# A nanobody against aphid zeste, change by change

The surface this nanobody covers is a patch of helices and adjoining loops on the regulatory protein zeste from aphids (Aphidinae). The sequence used may represent a single domain of the protein.

Target: MSEKVIKGNPVFQADELNLLDSLLYKYRNILENKHKGAVQVAQKTKYWSIVTNEFNAASLNITRTIANLRKCWENRKNAKKAELCAEKRSRKKLAVGQKKQHVPI

Starting nanobody: QVQLQESGGGLVQAGGSLRLSCAASGSGFRILSMGWYRQAPGKEREFVAGISSGGRIHYADSVKGRFTISRDNDTVYLQMNSLKPEDTAVYYCAAATLDLLPGGTIRRYWGQGTQVTVSS

A model of the two together, with the target as the first chain:
């Protein structure tokens, strides 16, 4: 489709994130397959194209690329992983909250 | 199959008004969003206004305050006020649909377009 596209990759709005989450869940059996064979890679590529086509069909004023959507998904996973790591580190500090002690000579 | 039928285009003097309508017809789908795009001669098609699922409304900066989009069931309207020669274009209706069958696919459909010409 030849249409004027908004330049850049604007910040994803909440309704866009909800839509993306729904599409990724719908196709999760293909997209989250951990196998790395050539057939599975080809299927993932095909289904990322399907997700992107459906996303852009529903989105009105912004057209996103496959790369934009995959990066959005990776960024969300990385942010969640970083959040969980920070919480684990904070809990470890609280659990080991031993004060420094002087050793007498 | 979804069909979109536009109406309401025409010739109007600058400063005038037009109201576009687009009705979706067919069976086996639910309309998620509807909107309007336009294409001037020699230019790429551009977004004008849209209503997403849930009723959120979006406008292109160039039409804010002059155009009003509204929707009633499977019909979308575009009230165009304070028209300028720069608004001259073919206006296309678009709709995003969800097939009602299990595992339904989201698709976008386009109307055939309606000419809007704004003379100075």
């Amino acid at each position: 489709m030849s249409e004027k596209v908004i330049k850049g990759n604007p910040v994803f709005q909440a309704d866009e994130l909800n839509l993306l989450d729904s599409l990724l869940y719908k196709y999760r059996n293909i997209l989250e397959n951990k196998h790395k064979g050539a057939v599975q890679v080809a299927q993932k590529t095909k289904y990322w194209s399907i997700v992107t086509n459906e996303f852009n069909a529903a989105s009105l004023n912004i057209t996103r690329t496959i790369a934009n959507l995959r990066k959005c998904w990776e960024n969300r996973k990385n942010a969640k992983k970083a959040e969980l790591c920070a919480e684990k580190r904070s809990r470890k500090k609280l659990a080991v909250g031993q004060k420094k002690q002087h050793v007498p000579i | 199959q979804v069909q979109l039928q536009e109406s309401g285009g025409g010739l109007v003097q600058a400063g005038g008004s037009l109201r576009l309508s687009c009705a979706a017809s067919g069976s086996g789908f639910r309309i998620l969003s509807m909107g309007w795009y336009r294409q001037a001669p020699g230019k790429e098609r551009e977004f004008v206004a849209g209503i997403s699922s849930g009723g959120r409304i979006h406008y292109a900066d160039s039409v804010k305050g002059r155009f009003t989009i509204s929707r009633d069931n499977d019909t979308v309207y575009l009230q165009m006020n304070s028209l300028k020669p720069e608004d001259t274009a073919v206006y296309y209706c678009a709709a995003a649909t969800l097939d009602l069958l299990p595992g339904g696919t989201i698709r976008r459909y386009w109307g055939q377009g309606t000419q809007v010409t704004v003379s100075s």

Numbering runs sequentially along each chain and follows no antibody scheme. On the target, the patch centres on a helix carrying E54, N56, A57 and A58 and on the loop that follows, S59, L60 and N61. Q13, D15 and K26 lie around it. The nanobody meets this surface with its three binding loops, CDR1 to CDR3, and with part of its framework.

All structures and outcomes here are predictions from a model, and none has been checked by experiment. Each mutant is built on the best design so far, called the reference, and compared with it.

## 1. I106V

The I106V mutant, set against the reference, is predicted to be an equivalent binder. I106, in CDR3, makes a backbone hydrogen bond to the target's E54 and rests against E54 and A58. Valine, one carbon shorter, keeps both interactions with E54 but no longer reaches A58. That contact seems dispensable here, and the starting design remains the reference.

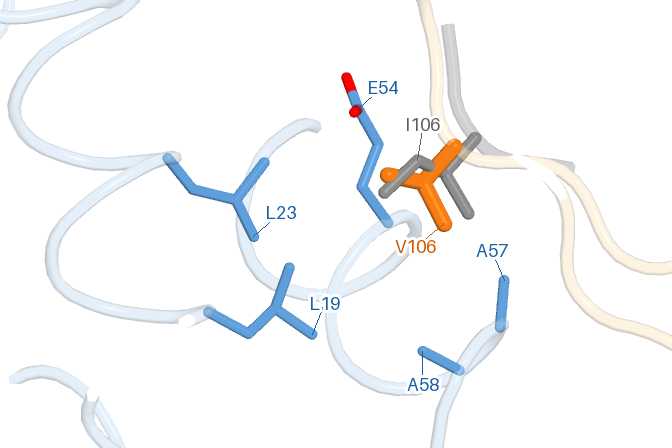
I106V near target L19, L23, E54, A57 and A58, with the old side chain gray, the new one orange and target residues blue. Here and below, any dashes link polar atoms that lie close in one sampled model; the description keeps to bonds found in a majority of the models.

## 2. T97V

The change T97V is made to the binder, and the predicted outcome for binding is an improvement. Neither residue at this CDR3 position touches the target consistently, and elsewhere the binder's H58 loses contact with target N61, so the contacts do not explain the gain. Replacing a hydroxyl with a methyl group may help the loop settle into shape. T97V joins the reference.

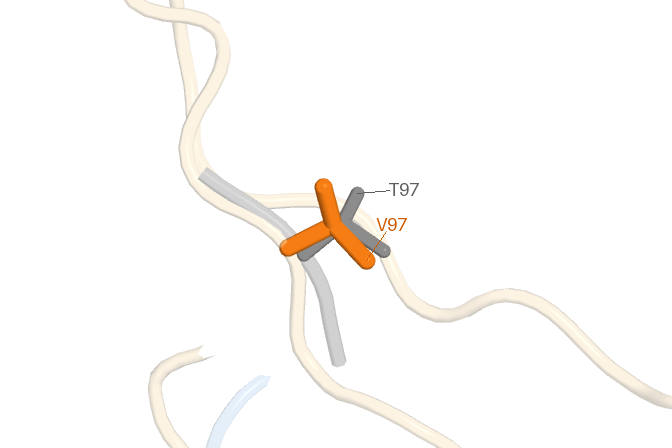
T97V, with no target residue close enough to be drawn.

## 3. I106V

What I106V produces, now alongside V97, is much weaker predicted binding. In the reference, I106 hydrogen bonds to target E54 through its backbone and packs against it. With valine, the model finds no reliable placement for the binder. The same change was harmless earlier, so its effect appears to depend on the rest of CDR3. I106 stays.

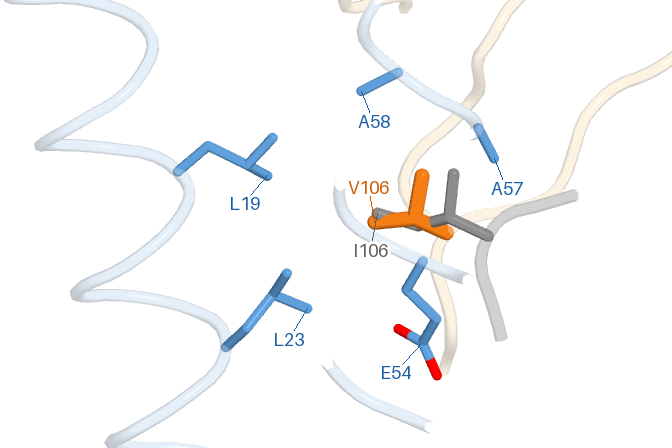
I106V beside target L19, L23, E54, A57 and A58.

## 4. S33T

Versus the reference, the S33T mutant is predicted to be the stronger binder. S33, in CDR1, hydrogen bonds to the backbone of target A58. Threonine instead packs against A58 and L60, and the binder's H58 regains its contact with target N61. The added methyl group plausibly suits these nonpolar neighbours, while the hydroxyl remains available to the backbone nearby. S33T is carried forward with T97V.

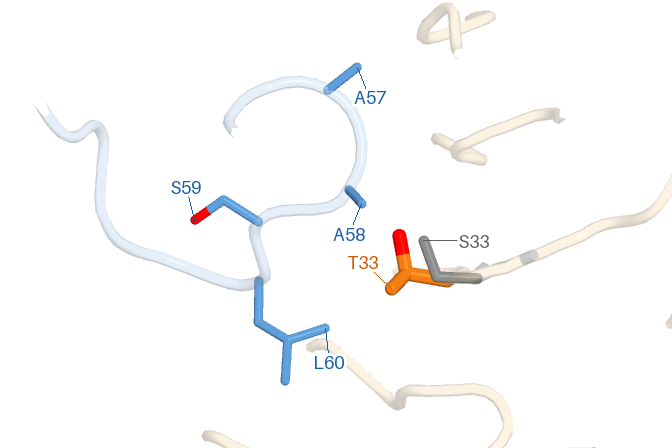
S33T beside target A57, A58, S59 and L60.

## 5. I106V

Predicted binding, given I106V on top of T33 and V97, drops sharply. Valine preserves isoleucine's backbone hydrogen bond and packing with target E54 and even picks up A58, while the binder's T33 loses its contact with A58. This small exchange hardly accounts for so large a fall. Both backgrounds containing V97 have now rejected valine at 106, and the reference keeps isoleucine.

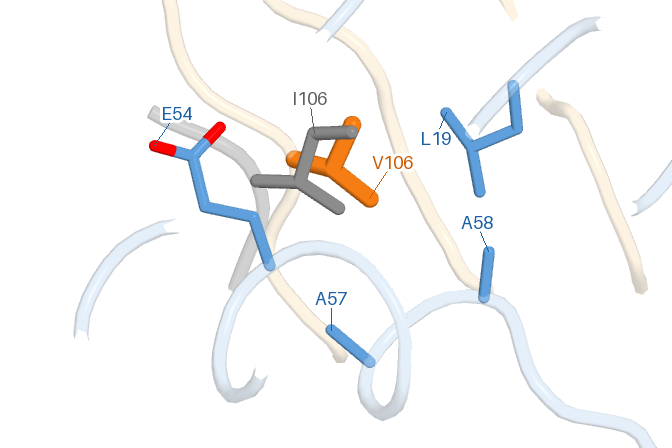
I106V beside target L19, E54, A57 and A58.

## 6. T105F

The T105F mutant, set against the reference, is predicted to be a weaker binder. T105, in CDR3, lies against target E54, and phenylalanine does the same without gaining another partner. The contacts give no clear cause, though a large nonpolar ring may be a poorer neighbour for a charged glutamate than a small polar side chain. T105 is retained.

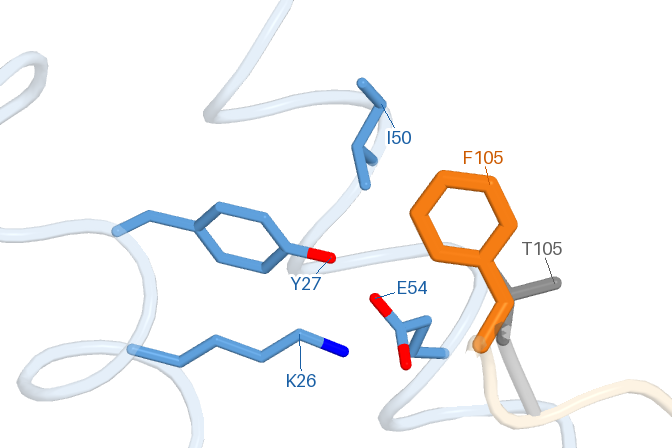
T105F beside target K26, Y27, I50 and E54.

## 7. T33I

With the change T33I, the expected outcome for binding is a steep decline. Isoleucine packs against target A58 and L60 just as threonine does, so the partners alone reveal nothing. However, it is bulkier and lacks the hydroxyl that serine and threonine share. Taken together, these variants suggest a site that welcomes one extra methyl but needs a compact residue able to hydrogen bond. T33 stays.

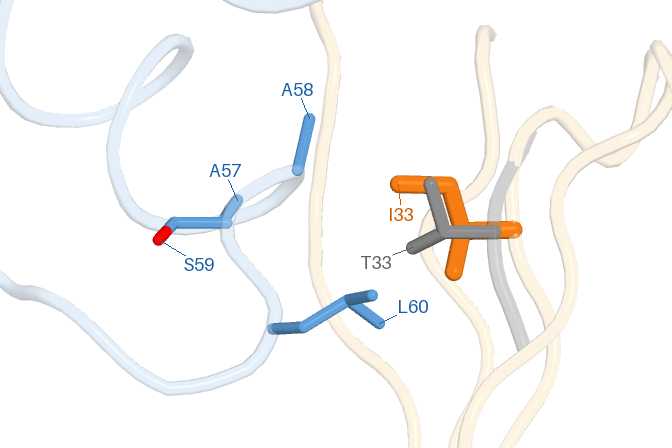
T33I beside target A57, A58, S59 and L60.

## 8. A96F

What A96F produces in the model is far weaker binding. A96, in CDR3, sits directly against target A58, and with phenylalanine there the binder has no dependable docked position. Where alanine meets alanine, the backbones come close together, probably leaving no room for a ring. The change is discarded.

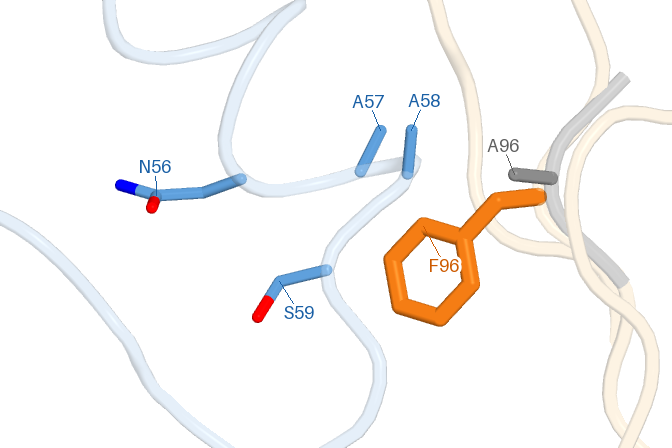
A96F laid onto the earlier design's pose, with target N56, A57, A58 and S59.

## 9. A96G

Versus the reference, the A96G mutant is expected to be the stronger binder. Alanine packs against target A58, whereas glycine only grazes A57 and A58. Elsewhere, the binder's S52 gains a hydrogen bond to target D15 and I106 gains contact with A57, while H58 lets go of N61.

With phenylalanine worst and glycine best, a likely reading is that even a methyl group here hinders the fit against the target helix. The reference now carries T33, G96 and V97.

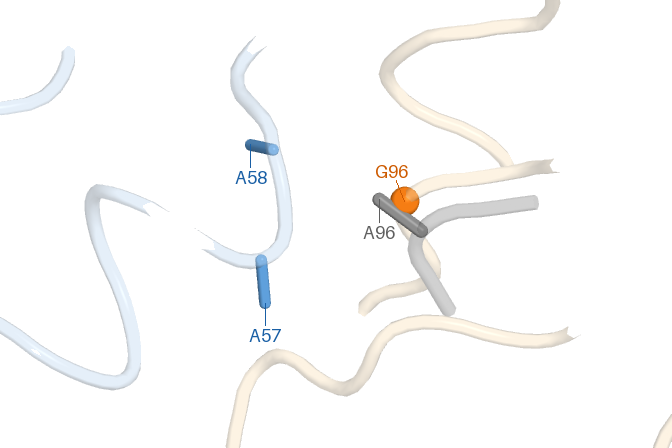
A96G beside target A57 and A58.

## 10. R107Y

Predicted binding, given R107Y, drops steeply. R107, in CDR3, only brushes target A57, yet the tyrosine mutant cannot be placed on the target with confidence. So slight a contact does not explain the loss. Arginine may support the loop's shape, or the rigid ring may not fit where a flexible chain does. R107 remains.

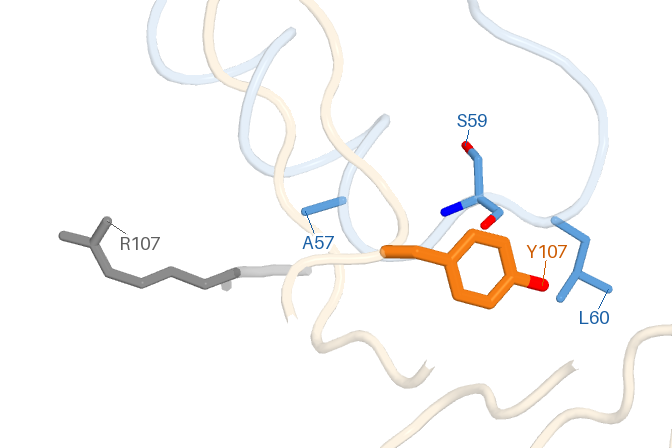
R107Y laid onto the earlier design's pose, with target A57, S59 and L60.

## 11. R108Y

The R108Y mutant, set against the reference, is predicted to be a much weaker binder. R108, in CDR3, hydrogen bonds to the backbone of target N56, A57 and S59 and packs against A57. With tyrosine, no convincing complex emerges.

The end of a helix exposes backbone carbonyls, which suit arginine's positive charge and array of hydrogen bond donors. Tyrosine's hydroxyl probably cannot stand in for them, and R108 is kept.

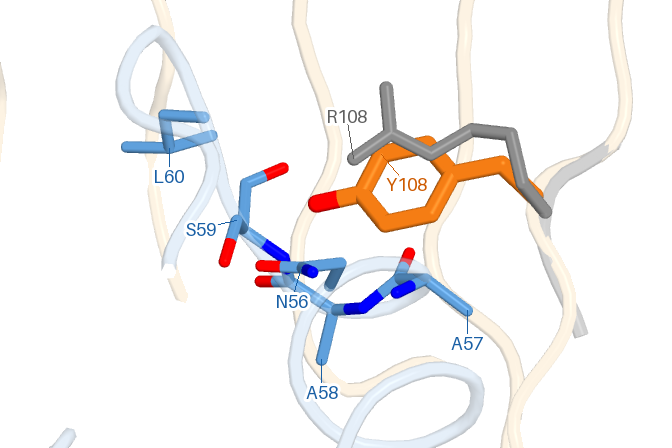
R108Y laid onto the earlier design's pose, with target N56, A57, A58, S59 and L60.

## 12. I106Y

The change I106Y is made, and the predicted outcome for binding is a large decline. I106 now packs against target E54 and A57 while keeping its backbone hydrogen bond to E54. Tyrosine leaves the binder's position uncertain. The ring may be too large to lie against the helix, and since the smaller valine is at best neutral, isoleucine seems close to the ideal size. The reference is unchanged.

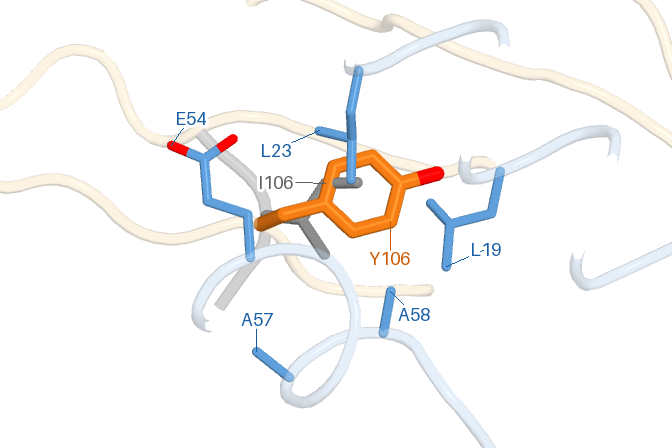
I106Y beside target L19, L23, E54, A57 and A58.

## 13. G50R

What G50R produces is much weaker predicted binding. G50, in CDR2, makes only glancing contact with target L60. Arginine forms a salt bridge with D15, hydrogen bonds to Q13 and to the backbone of S59 and L60, and packs against L60 and N61. The binder's E44 and R45 also gain contacts near the target's N-terminus.

In exchange, the binder's F47 loses L60 and N61, and T33 loses A58. The long side chain probably disturbs packing that is worth more than all its new interactions. G50 stays.

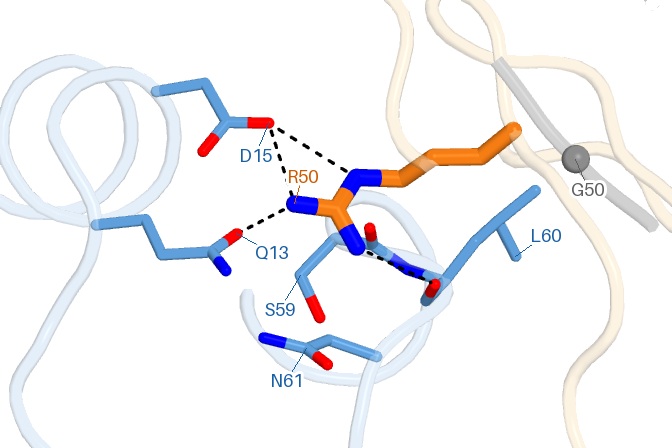
G50R beside target Q13, D15, S59, L60 and N61.

## 14. R56S

Versus the reference, the R56S mutant is predicted to be an equally good binder. R56, in CDR2, formed a salt bridge with target D15 in the starting design but now simply lies against Q13. Serine hydrogen bonds to D15 instead, and the binder's S52 gains packing against D15. The trade appears to be even, so R56 remains in the reference.

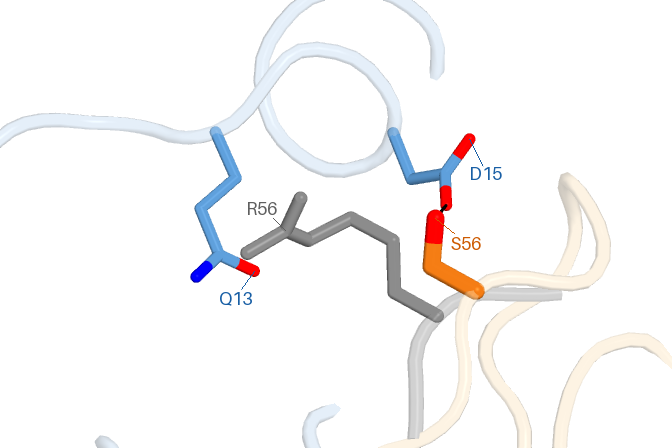
R56S beside target Q13 and D15.

## 15. I51L

Predicted binding, given I51L, stays level. Isoleucine and leucine at this CDR2 position both scarcely reach target L60. They share size and nonpolar character, and their different branching seems to matter little to the interface. The change is not adopted.

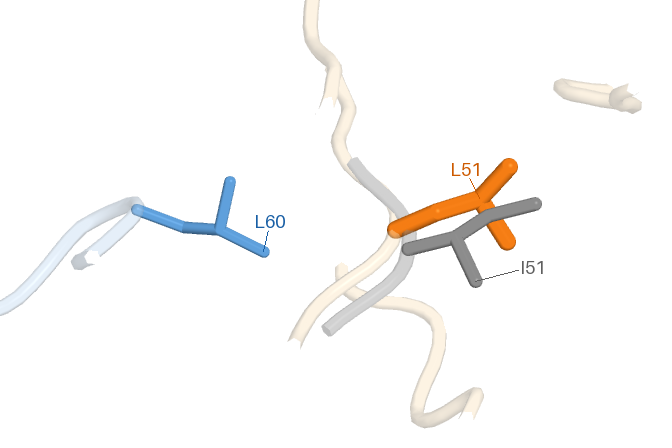
I51L beside target L60.

## 16. R56H

The R56H mutant, set against the reference, is expected to be an equivalent binder. Like serine, histidine exchanges arginine's contact with target Q13 for a hydrogen bond to D15, and the binder's S52 again packs against D15. Polar residues of quite different sizes serve equally well, which suggests a tolerant edge of the interface. R56 is kept.

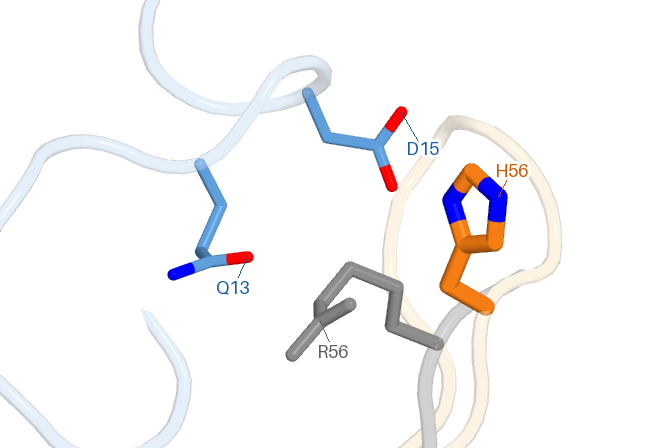
R56H beside target Q13 and D15.

## 17. G50S

After the change G50S, the predicted outcome for binding is a severe decline. Where glycine hardly meets target L60, serine packs against it and hydrogen bonds to its backbone. The binder's R56 gains contact with D15, and H58 with Q13 and N61. However, its Y37 loses the hydrogen bond to the L60 backbone, S52 loses the one to D15, and T33 comes off A58.

Both serine and arginine engage L60 at the expense of established contacts, suggesting that this space is best left empty. G50 is retained.

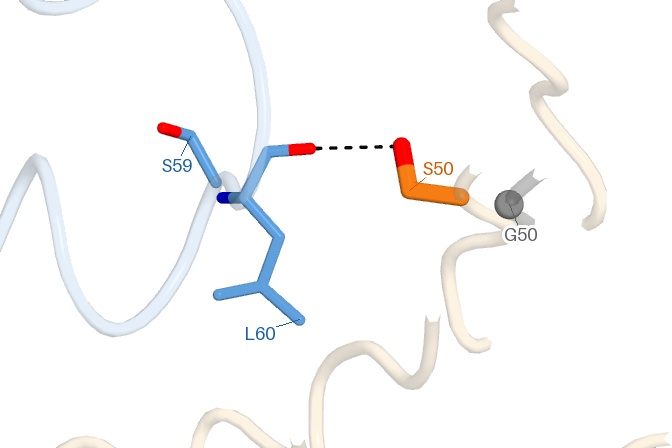
G50S beside target S59 and L60.

## The final design

The best design is the mutant from step 9, which combines S33T, A96G and T97V. It is predicted to bind far better than the starting nanobody, and its interface is modelled with confidence.

Final nanobody: QVQLQESGGGLVQAGGSLRLSCAASGSGFRILTMGWYRQAPGKEREFVAGISSGGRIHYADSVKGRFTISRDNDTVYLQMNSLKPEDTAVYYCAAGVLDLLPGGTIRRYWGQGTQVTVSS

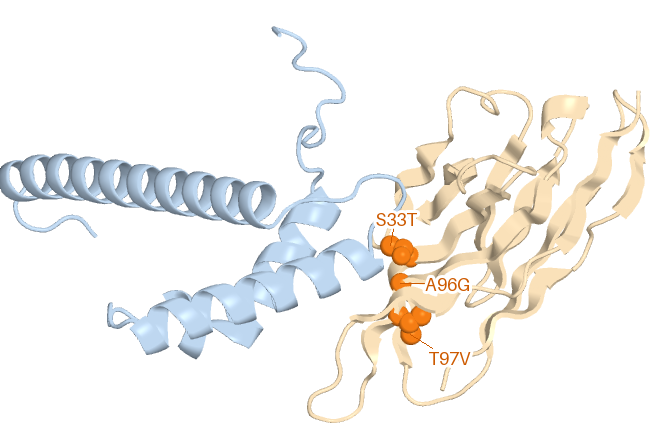
The whole final complex, with the target pale blue, the binder pale orange and the side chains that differ from the start as orange spheres.

## What this target wants from a binder

The predictions favor a close fit around the end of the target's helix and the loop beyond it. In CDR3, arginine at 108 holds the backbone of target N56, A57 and S59. Isoleucine at 106 lies against E54 and A57, the small polar T105 sits beside E54, and backbone hydrogen bonds link binder I106 to E54 and binder G104 to K26. Valine at 97 and arginine at 107 are favored despite little or no direct contact.

Around target L60, the predictions favor a compact, hydroxyl-bearing threonine at 33, which in the final model both packs against A58 and L60 and hydrogen bonds to the A58 backbone. The binder's F47 and H58 also pack against L60, and Y37 hydrogen bonds to its backbone. Target D15 takes hydrogen bonds from binder S52 and the backbone of G54. Nearby, position 56 accepts various polar residues, and 51 accepts leucine or isoleucine.

Glycine is favored at binder positions 50 and 96, where the target seems to need room. The predictions argue against aromatic rings at 96 and at 105 to 108, isoleucine at 33, and valine at 106 once V97 is present. They also argue against adding contacts that displace the existing ones around target A58 and L60.